The target is a bacterial protein of the hexapeptide transferase family, possibly a single domain of it. Its site combines hydrophobic side chains on strands with loops rich in glycine and alanine, where much of the available surface is backbone.

Target sequence: MIIGNNCTIKCGVQLWDGIELEDNVFIGANVTFTNDMYPRSHNTNWVLQKTLVCKGASIGAGSTLLPGLTIGENAMIGAGSMVTKNIPAGEVWVGNPAHFVKKVGDV

The starting design is a helical minibinder of 83 residues: SEEELAERLIEDLAETGGNPEMAEVDMLAVAYNYGFLPSEKELERYWRRFAKENGYSEKEEREILKKHIEAHRRAVEVLRKNQ

All structures and binding outcomes here come from computation, and none from experiment. Each trial makes its swaps in the parent sequence, the best design so far, and is compared with it.

At the start, the binder's second helix supplies most of the contacts. Its E21, M22 and V25 gather around target M76, its A29 and Y32 meet target V94, its E24 forms a salt bridge with target K102, and its N33 hydrogen-bonds to the backbone of target A79 and G80.

Trial 1 swaps A to S at position 29 and N to V at position 82. Predicted binding is reduced. Binder A29 rests against target G78, A79 and V94, while binder N82 only grazes target V101. The variant cannot be placed reliably, so its contacts are unknown. A hydroxyl may be costly in the close quarters of position 29, though either swap could be responsible.

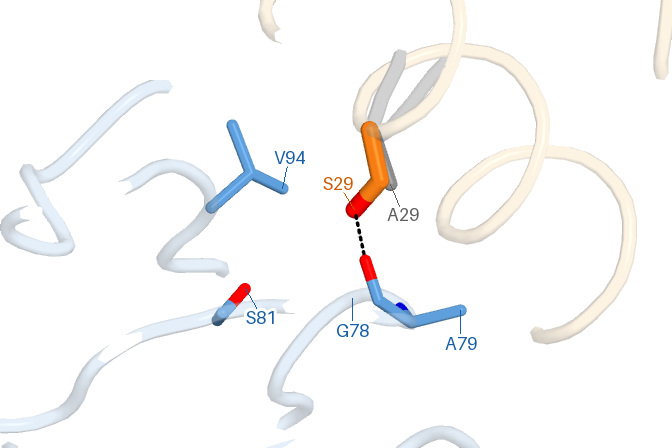
A to S at position 29, with the old side chain in gray, the new one in orange, and target G78, A79, S81 and V94 in blue. Throughout, dashed lines are the polar contacts of just the one model drawn; the discussion ignores those that don't recur across predictions.

Trial 2, V to I at position 25 and Y to M at position 32, is predicted to bind more weakly. In the parent sequence, V25 touches target M76 and V92, and Y32 lies across target V94, H99 and V101. No dependable complex emerges. Isoleucine adds bulk and methionine gives up a flat ring, and either might spoil the fit.

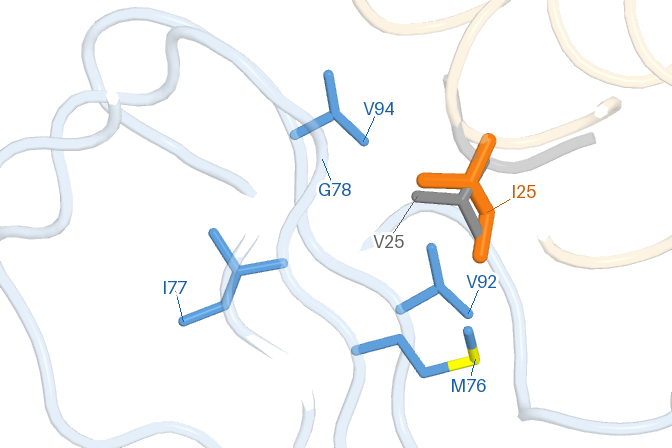
V to I at position 25, near target M76, G78, V92 and V94.

Trial 3 swaps Y to Q at position 32 and N to S at position 33, and predicted binding is reduced. The new arrangement is uncertain. Glutamine probably covers the target's valines less well than tyrosine, and serine may be too short to reach the backbone that binder N33 holds.

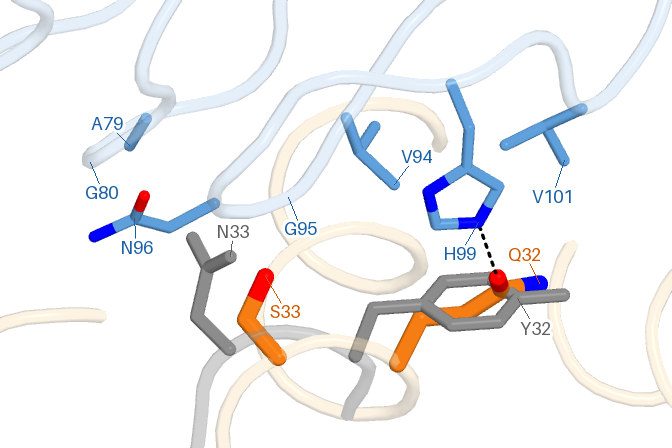
Y to Q at position 32 and N to S at position 33, with target A79, G80, V94, H99 and V101.

Trial 4 combines E to R at position 21, A to L at position 29 and K to E at position 81. It is predicted to bind more weakly. Binder E21 and K81 hydrogen-bond to the backbone of target G105 and V107, respectively. Without a trustworthy model of the variant, the two charge reversals cannot be separated from possible crowding by leucine.

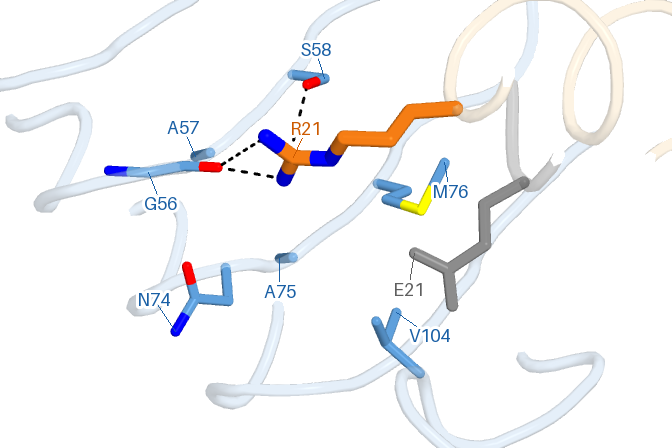
E to R at position 21, near target S58, M76 and V104.

Trial 5 swaps V to L at position 25 and V to D at position 78. Predicted binding is reduced. Binder V78, on the fourth helix, lightly brushes target V101 and K102. Aspartate could in principle pair with that lysine, but no reliable placement supports this. Leucine may be too long for the space beside target M76 and V92.

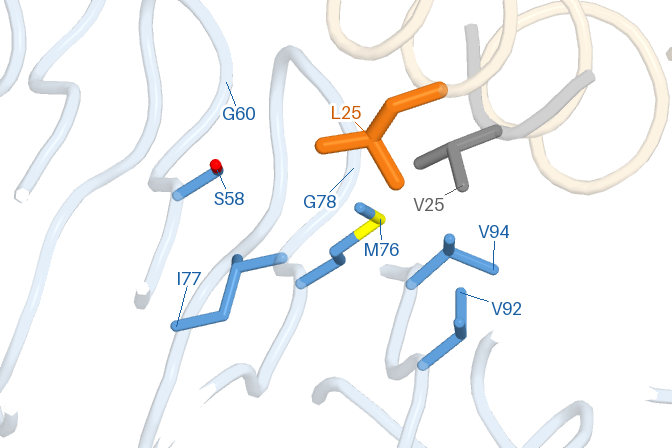
V to L at position 25, with target S58, M76, V92 and V94.

Trial 6, with A to D at position 29 and N to Q at position 33, is predicted to bind more weakly. Both original residues meet the target loop around A79, and the new contacts are unresolved. Burying a carboxylate there is likely to be costly, and a longer amide may overshoot its backbone partners.

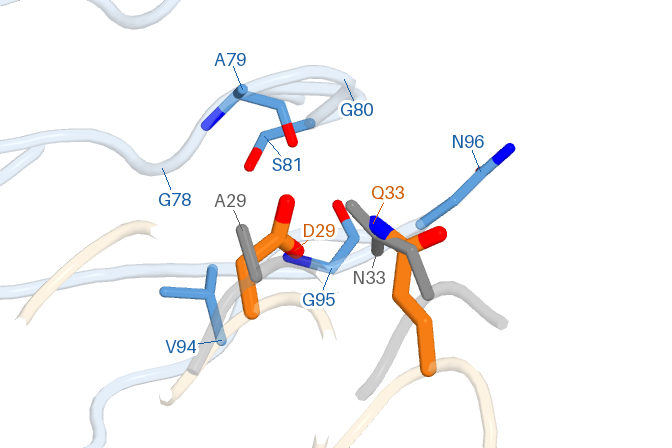
A to D at position 29 and N to Q at position 33, beside target G78, A79, G80 and V94.

Trial 7 pairs V to L at position 25 with N to Q at position 33, and predicted binding is reduced. Each swap keeps the chemistry and adds one carbon, yet the binder finds no convincing position. This suggests that length matters near target M76, near target G80, or at both places.

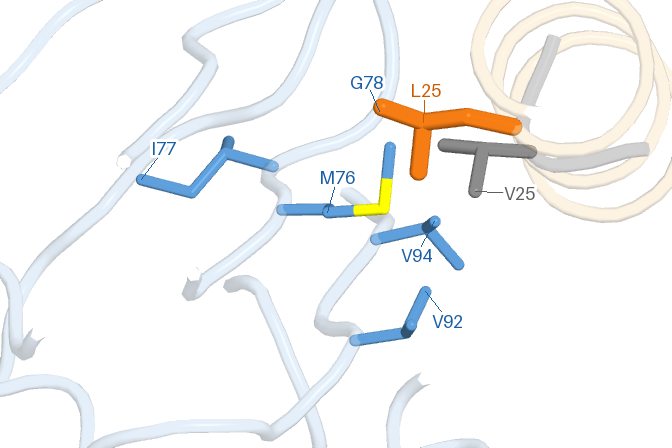
V to L at position 25, facing target M76, I77, G78 and V92.

Trial 8 swaps A to R at position 29 and N to W at position 33. The variant is predicted to bind more weakly. Its geometry is uncertain, but two very large side chains now stand where the helix approaches target G78, A79 and G80, and they plausibly hold it away.

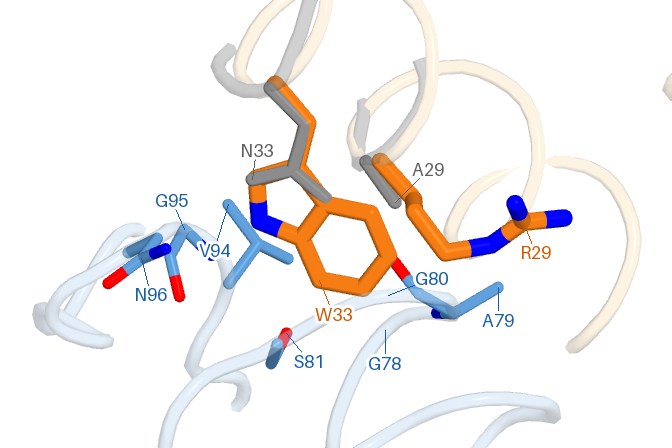
N to W at position 33 and A to R at position 29, laid onto the parent sequence's pose beside target G78, A79, G80 and V94.

Trial 9 swaps E to Y at position 15 and E to F at position 21. Predicted binding is reduced. Binder E15 lies against target K10, and binder E21 against target M76. The rings yield no credible complex, perhaps because of their bulk or the loss of a negative charge near the lysine.

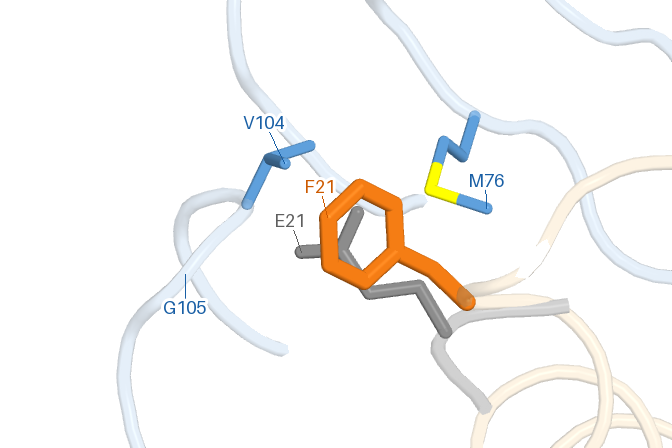
E to F at position 21, with target M76, V104 and G105.

Trial 10, V to A at position 25 and R to A at position 49, is predicted to bind more tightly. Where valine pressed on target M76 and V92, alanine only skims target G78, V92 and V94. Binder D26 gains contact with target A79, while binder M22 eases off target M76. The smaller side chain may let the helix settle against the loop. Position 49 has no lasting target contact in either form, though its contribution is not isolated. Both swaps enter the parent sequence.

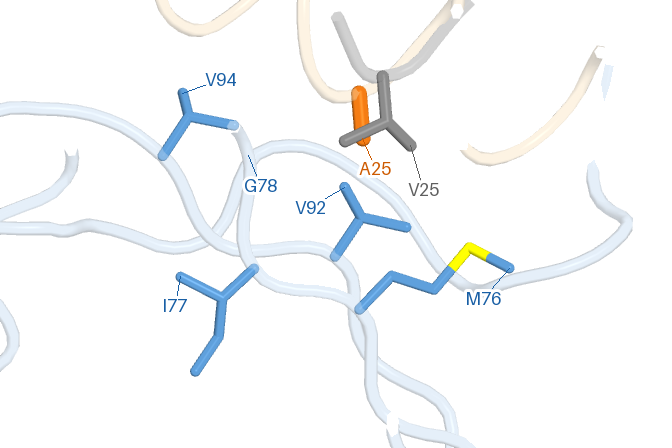
V to A at position 25, near target M76, G78, V92 and V94.

Trial 11 swaps E to G at position 15, M to S at position 22 and A to T at position 25. Predicted binding is sharply reduced. In the parent sequence, E15 touches and hydrogen-bonds with target K10, and M22 sits loosely over the target loops around S58 and M76. The variant has no dependable placement. Two swaps strip away contact surface, while threonine restores a valine-like branch that may crowd the site.

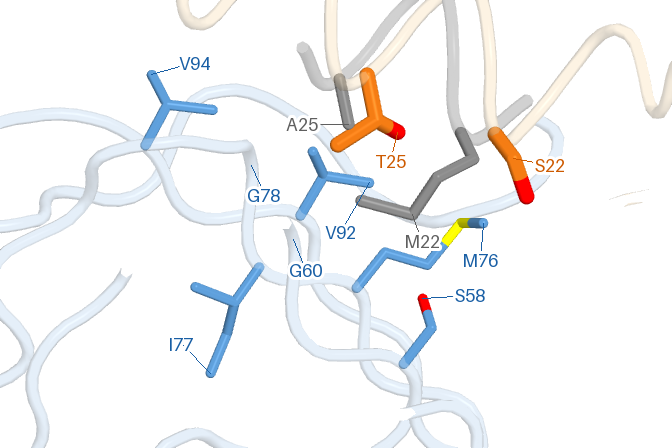
A to T at position 25 and M to S at position 22, with target S58, M76, G78 and V92.

Trial 12 swaps E to D at position 21 and E to I at position 77, leaving predicted binding essentially unchanged. Binder D21 keeps the contact with target M76 and adds target V104. Binder I77 newly reaches target V107 and binder V78 meets target K102, but binder N33 loses its hydrogen bond to target G80. The gains and the loss may cancel, and neither swap is kept.

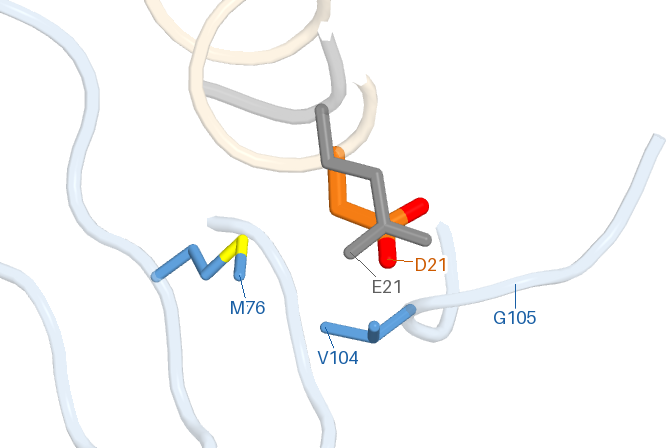
E to D at position 21, near target M76, V104 and G105.

Trial 13, E to P at position 15 and D to E at position 26, is predicted to bind far more weakly. Binder D26 nestles against target A79 and hydrogen-bonds to its backbone, a geometry that an extra carbon could upset. Proline may distort the first helix where it meets target K10. The modelled complex is too uncertain to tell these apart.

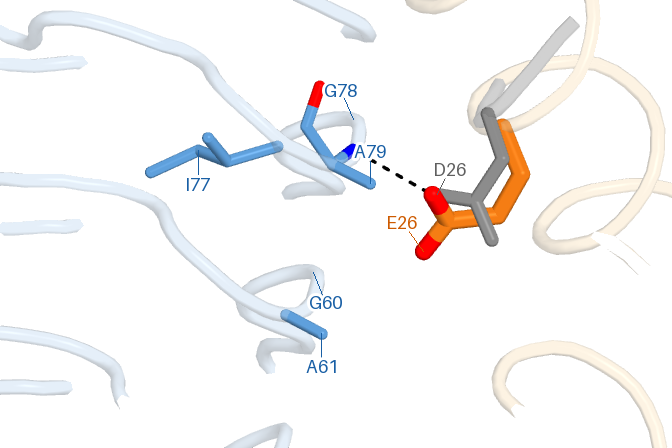
D to E at position 26, beside target G60, A61, G78 and A79.

Trial 14 swaps E to R at position 4, E to D at position 21 and V to F at position 30. Predicted binding is greatly improved. Binder D21 touches target M76 as glutamate did, and positions 4 and 30 make no sustained target contact before or after. Elsewhere, binder D12 meets target A79, binder E15 hydrogen-bonds to the backbone of target A29, and binder M22 meets target S58. Binder T16 loses target F26, and binder A29 loses target A79. Since D21 brought no net gain in trial 12, R4 or F30 may help by adjusting how the helices sit, but no swap is isolated. All three are carried forward.

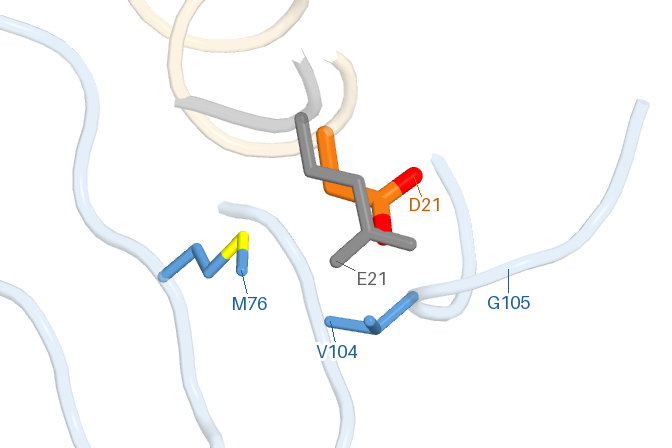
E to D at position 21, shown with target M76, V104 and G105.

Trial 15 swaps E to F at position 15, A to G at position 29 and Y to A at position 32, and predicted binding is greatly reduced. No reliable complex is found. Phenylalanine cannot make glutamate's hydrogen bond to target A29, and the other swaps remove a methyl and a ring from around target V94. Glycine may also loosen the helix.

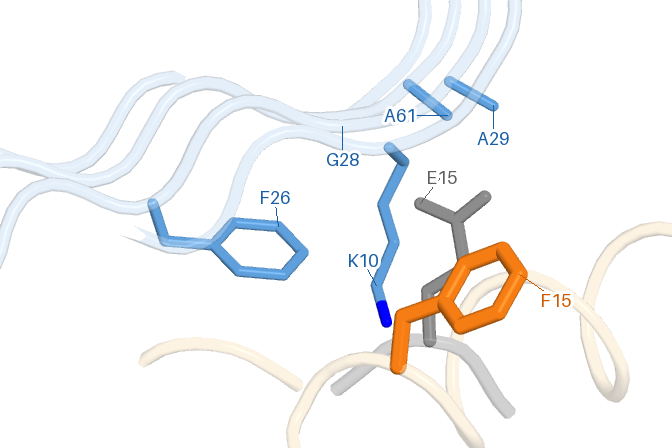
E to F at position 15, near target K10, F26, G28 and A29.

Trial 16, A to I at position 6 and R to E at position 62, is predicted to bind more tightly. Neither position holds a target contact before or after, and binder E15 no longer rests against target K10. The contacts do not explain the gain. Both swaps join the parent sequence.

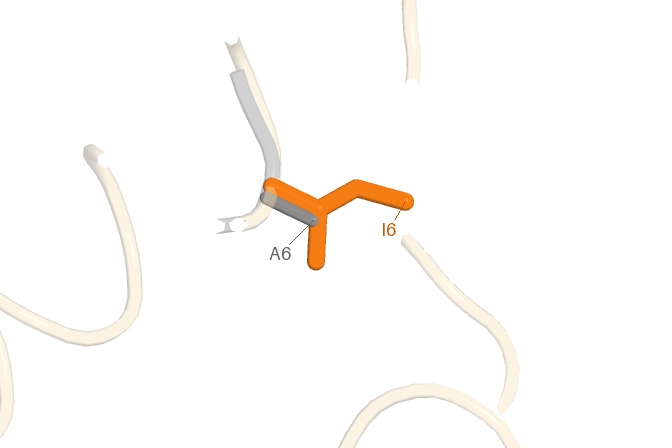
A to I at position 6, with no target residue near enough to draw.

Trial 17 swaps D to E at position 21, A to V at position 25 and A to R at position 49, restoring three starting residues. Predicted binding is much reduced. Binder E21 still touches target M76, and binder V25 again presses on target M76 and V92. Binder E15 and K81 regain target K10 and V107, respectively. However, packing is lost between binder E24 and target K102 and between binder L28 and target V94, as is the hydrogen bond from binder N33 to target G80. Valine may act as a wedge under the second helix, though the other reversions could contribute.

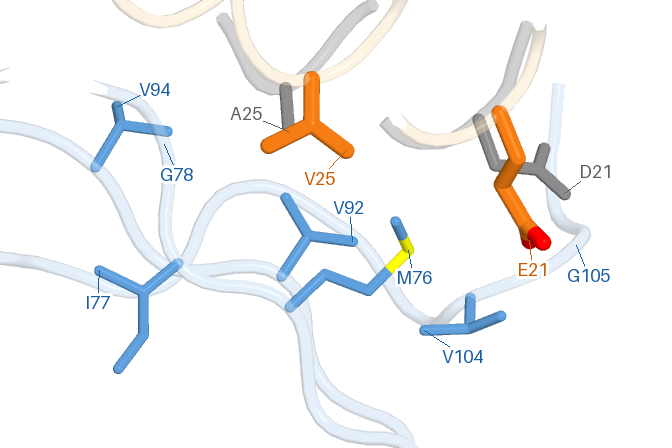
A to V at position 25 and D to E at position 21, with target M76, G78, V92 and V104.

Trial 18 swaps P to Q at position 20 and K to A at position 67. Predicted binding is about the same. Neither the old nor the new side chains engage the target consistently, which fits the result, and the parent sequence stays as it is.

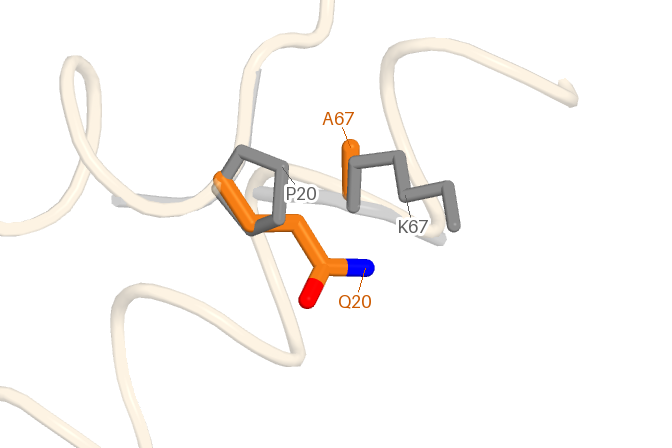
P to Q at position 20 and K to A at position 67, with no target residue close enough to show.

Trial 19 combines D to M at position 12, A to L at position 29 and Y to W at position 32. It is predicted to bind far more weakly. Binder D12 meets target A79, binder A29 fits against target G78 and V94, and binder Y32 covers the adjoining strands. The variant cannot be positioned with confidence, but all three replacements are larger and may overfill a close interface.

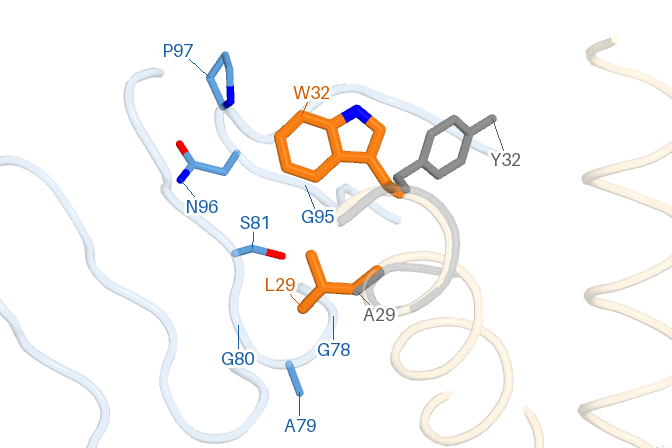
Y to W at position 32 and A to L at position 29, laid onto the parent sequence's pose near target G78, A79, G95 and N96.

The best design overall comes from trial 16 and is predicted to bind far more tightly than the start. Its new residues are R4, I6, D21, A25, F30, A49 and E62.

Final sequence: SEERLIERLIEDLAETGGNPDMAEADMLAFAYNYGFLPSEKELERYWRAFAKENGYSEKEEEEILKKHIEAHRRAVEVLRKNQ

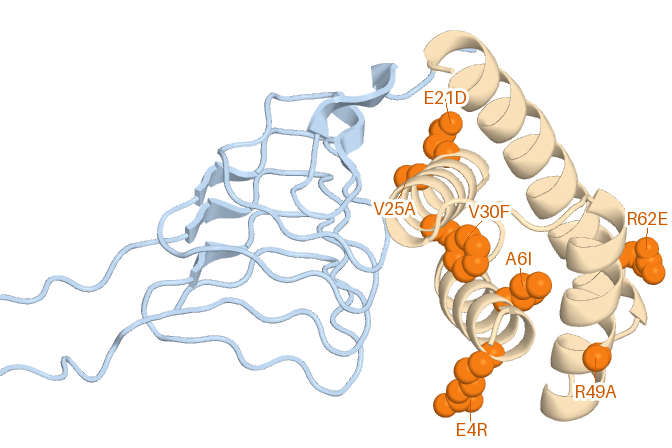
The whole final complex, with the target in pale blue, the binder in pale orange, and side chains that differ from the start as orange spheres.

The predictions favor a helix lying close against the target's G78 to G80 loop and V94, with alanine at binder positions 25 and 29. Short polar side chains bond to the loop's backbone, binder D26 to target A79 and binder N33 to target G80. Larger groups belong around this center: binder L28 on target V94, the ring of binder Y32 across target V94, H99 and V101, and binder M22 on target S58 and M76. Acidic residues complete the rim, with binder D12 at target A79, binder E15 at the backbone of target A29, binder D21 at target M76, and binder E24 paired with target K102.

The predictions disfavor variants with anything larger than alanine at binder position 25, with the tested replacements at 15, 29, 32 and 33, or with a longer acid at 26. These swaps all came in combinations, so each preference is an inference. Positions outside the interface also deserve attention, since every predicted improvement includes at least one.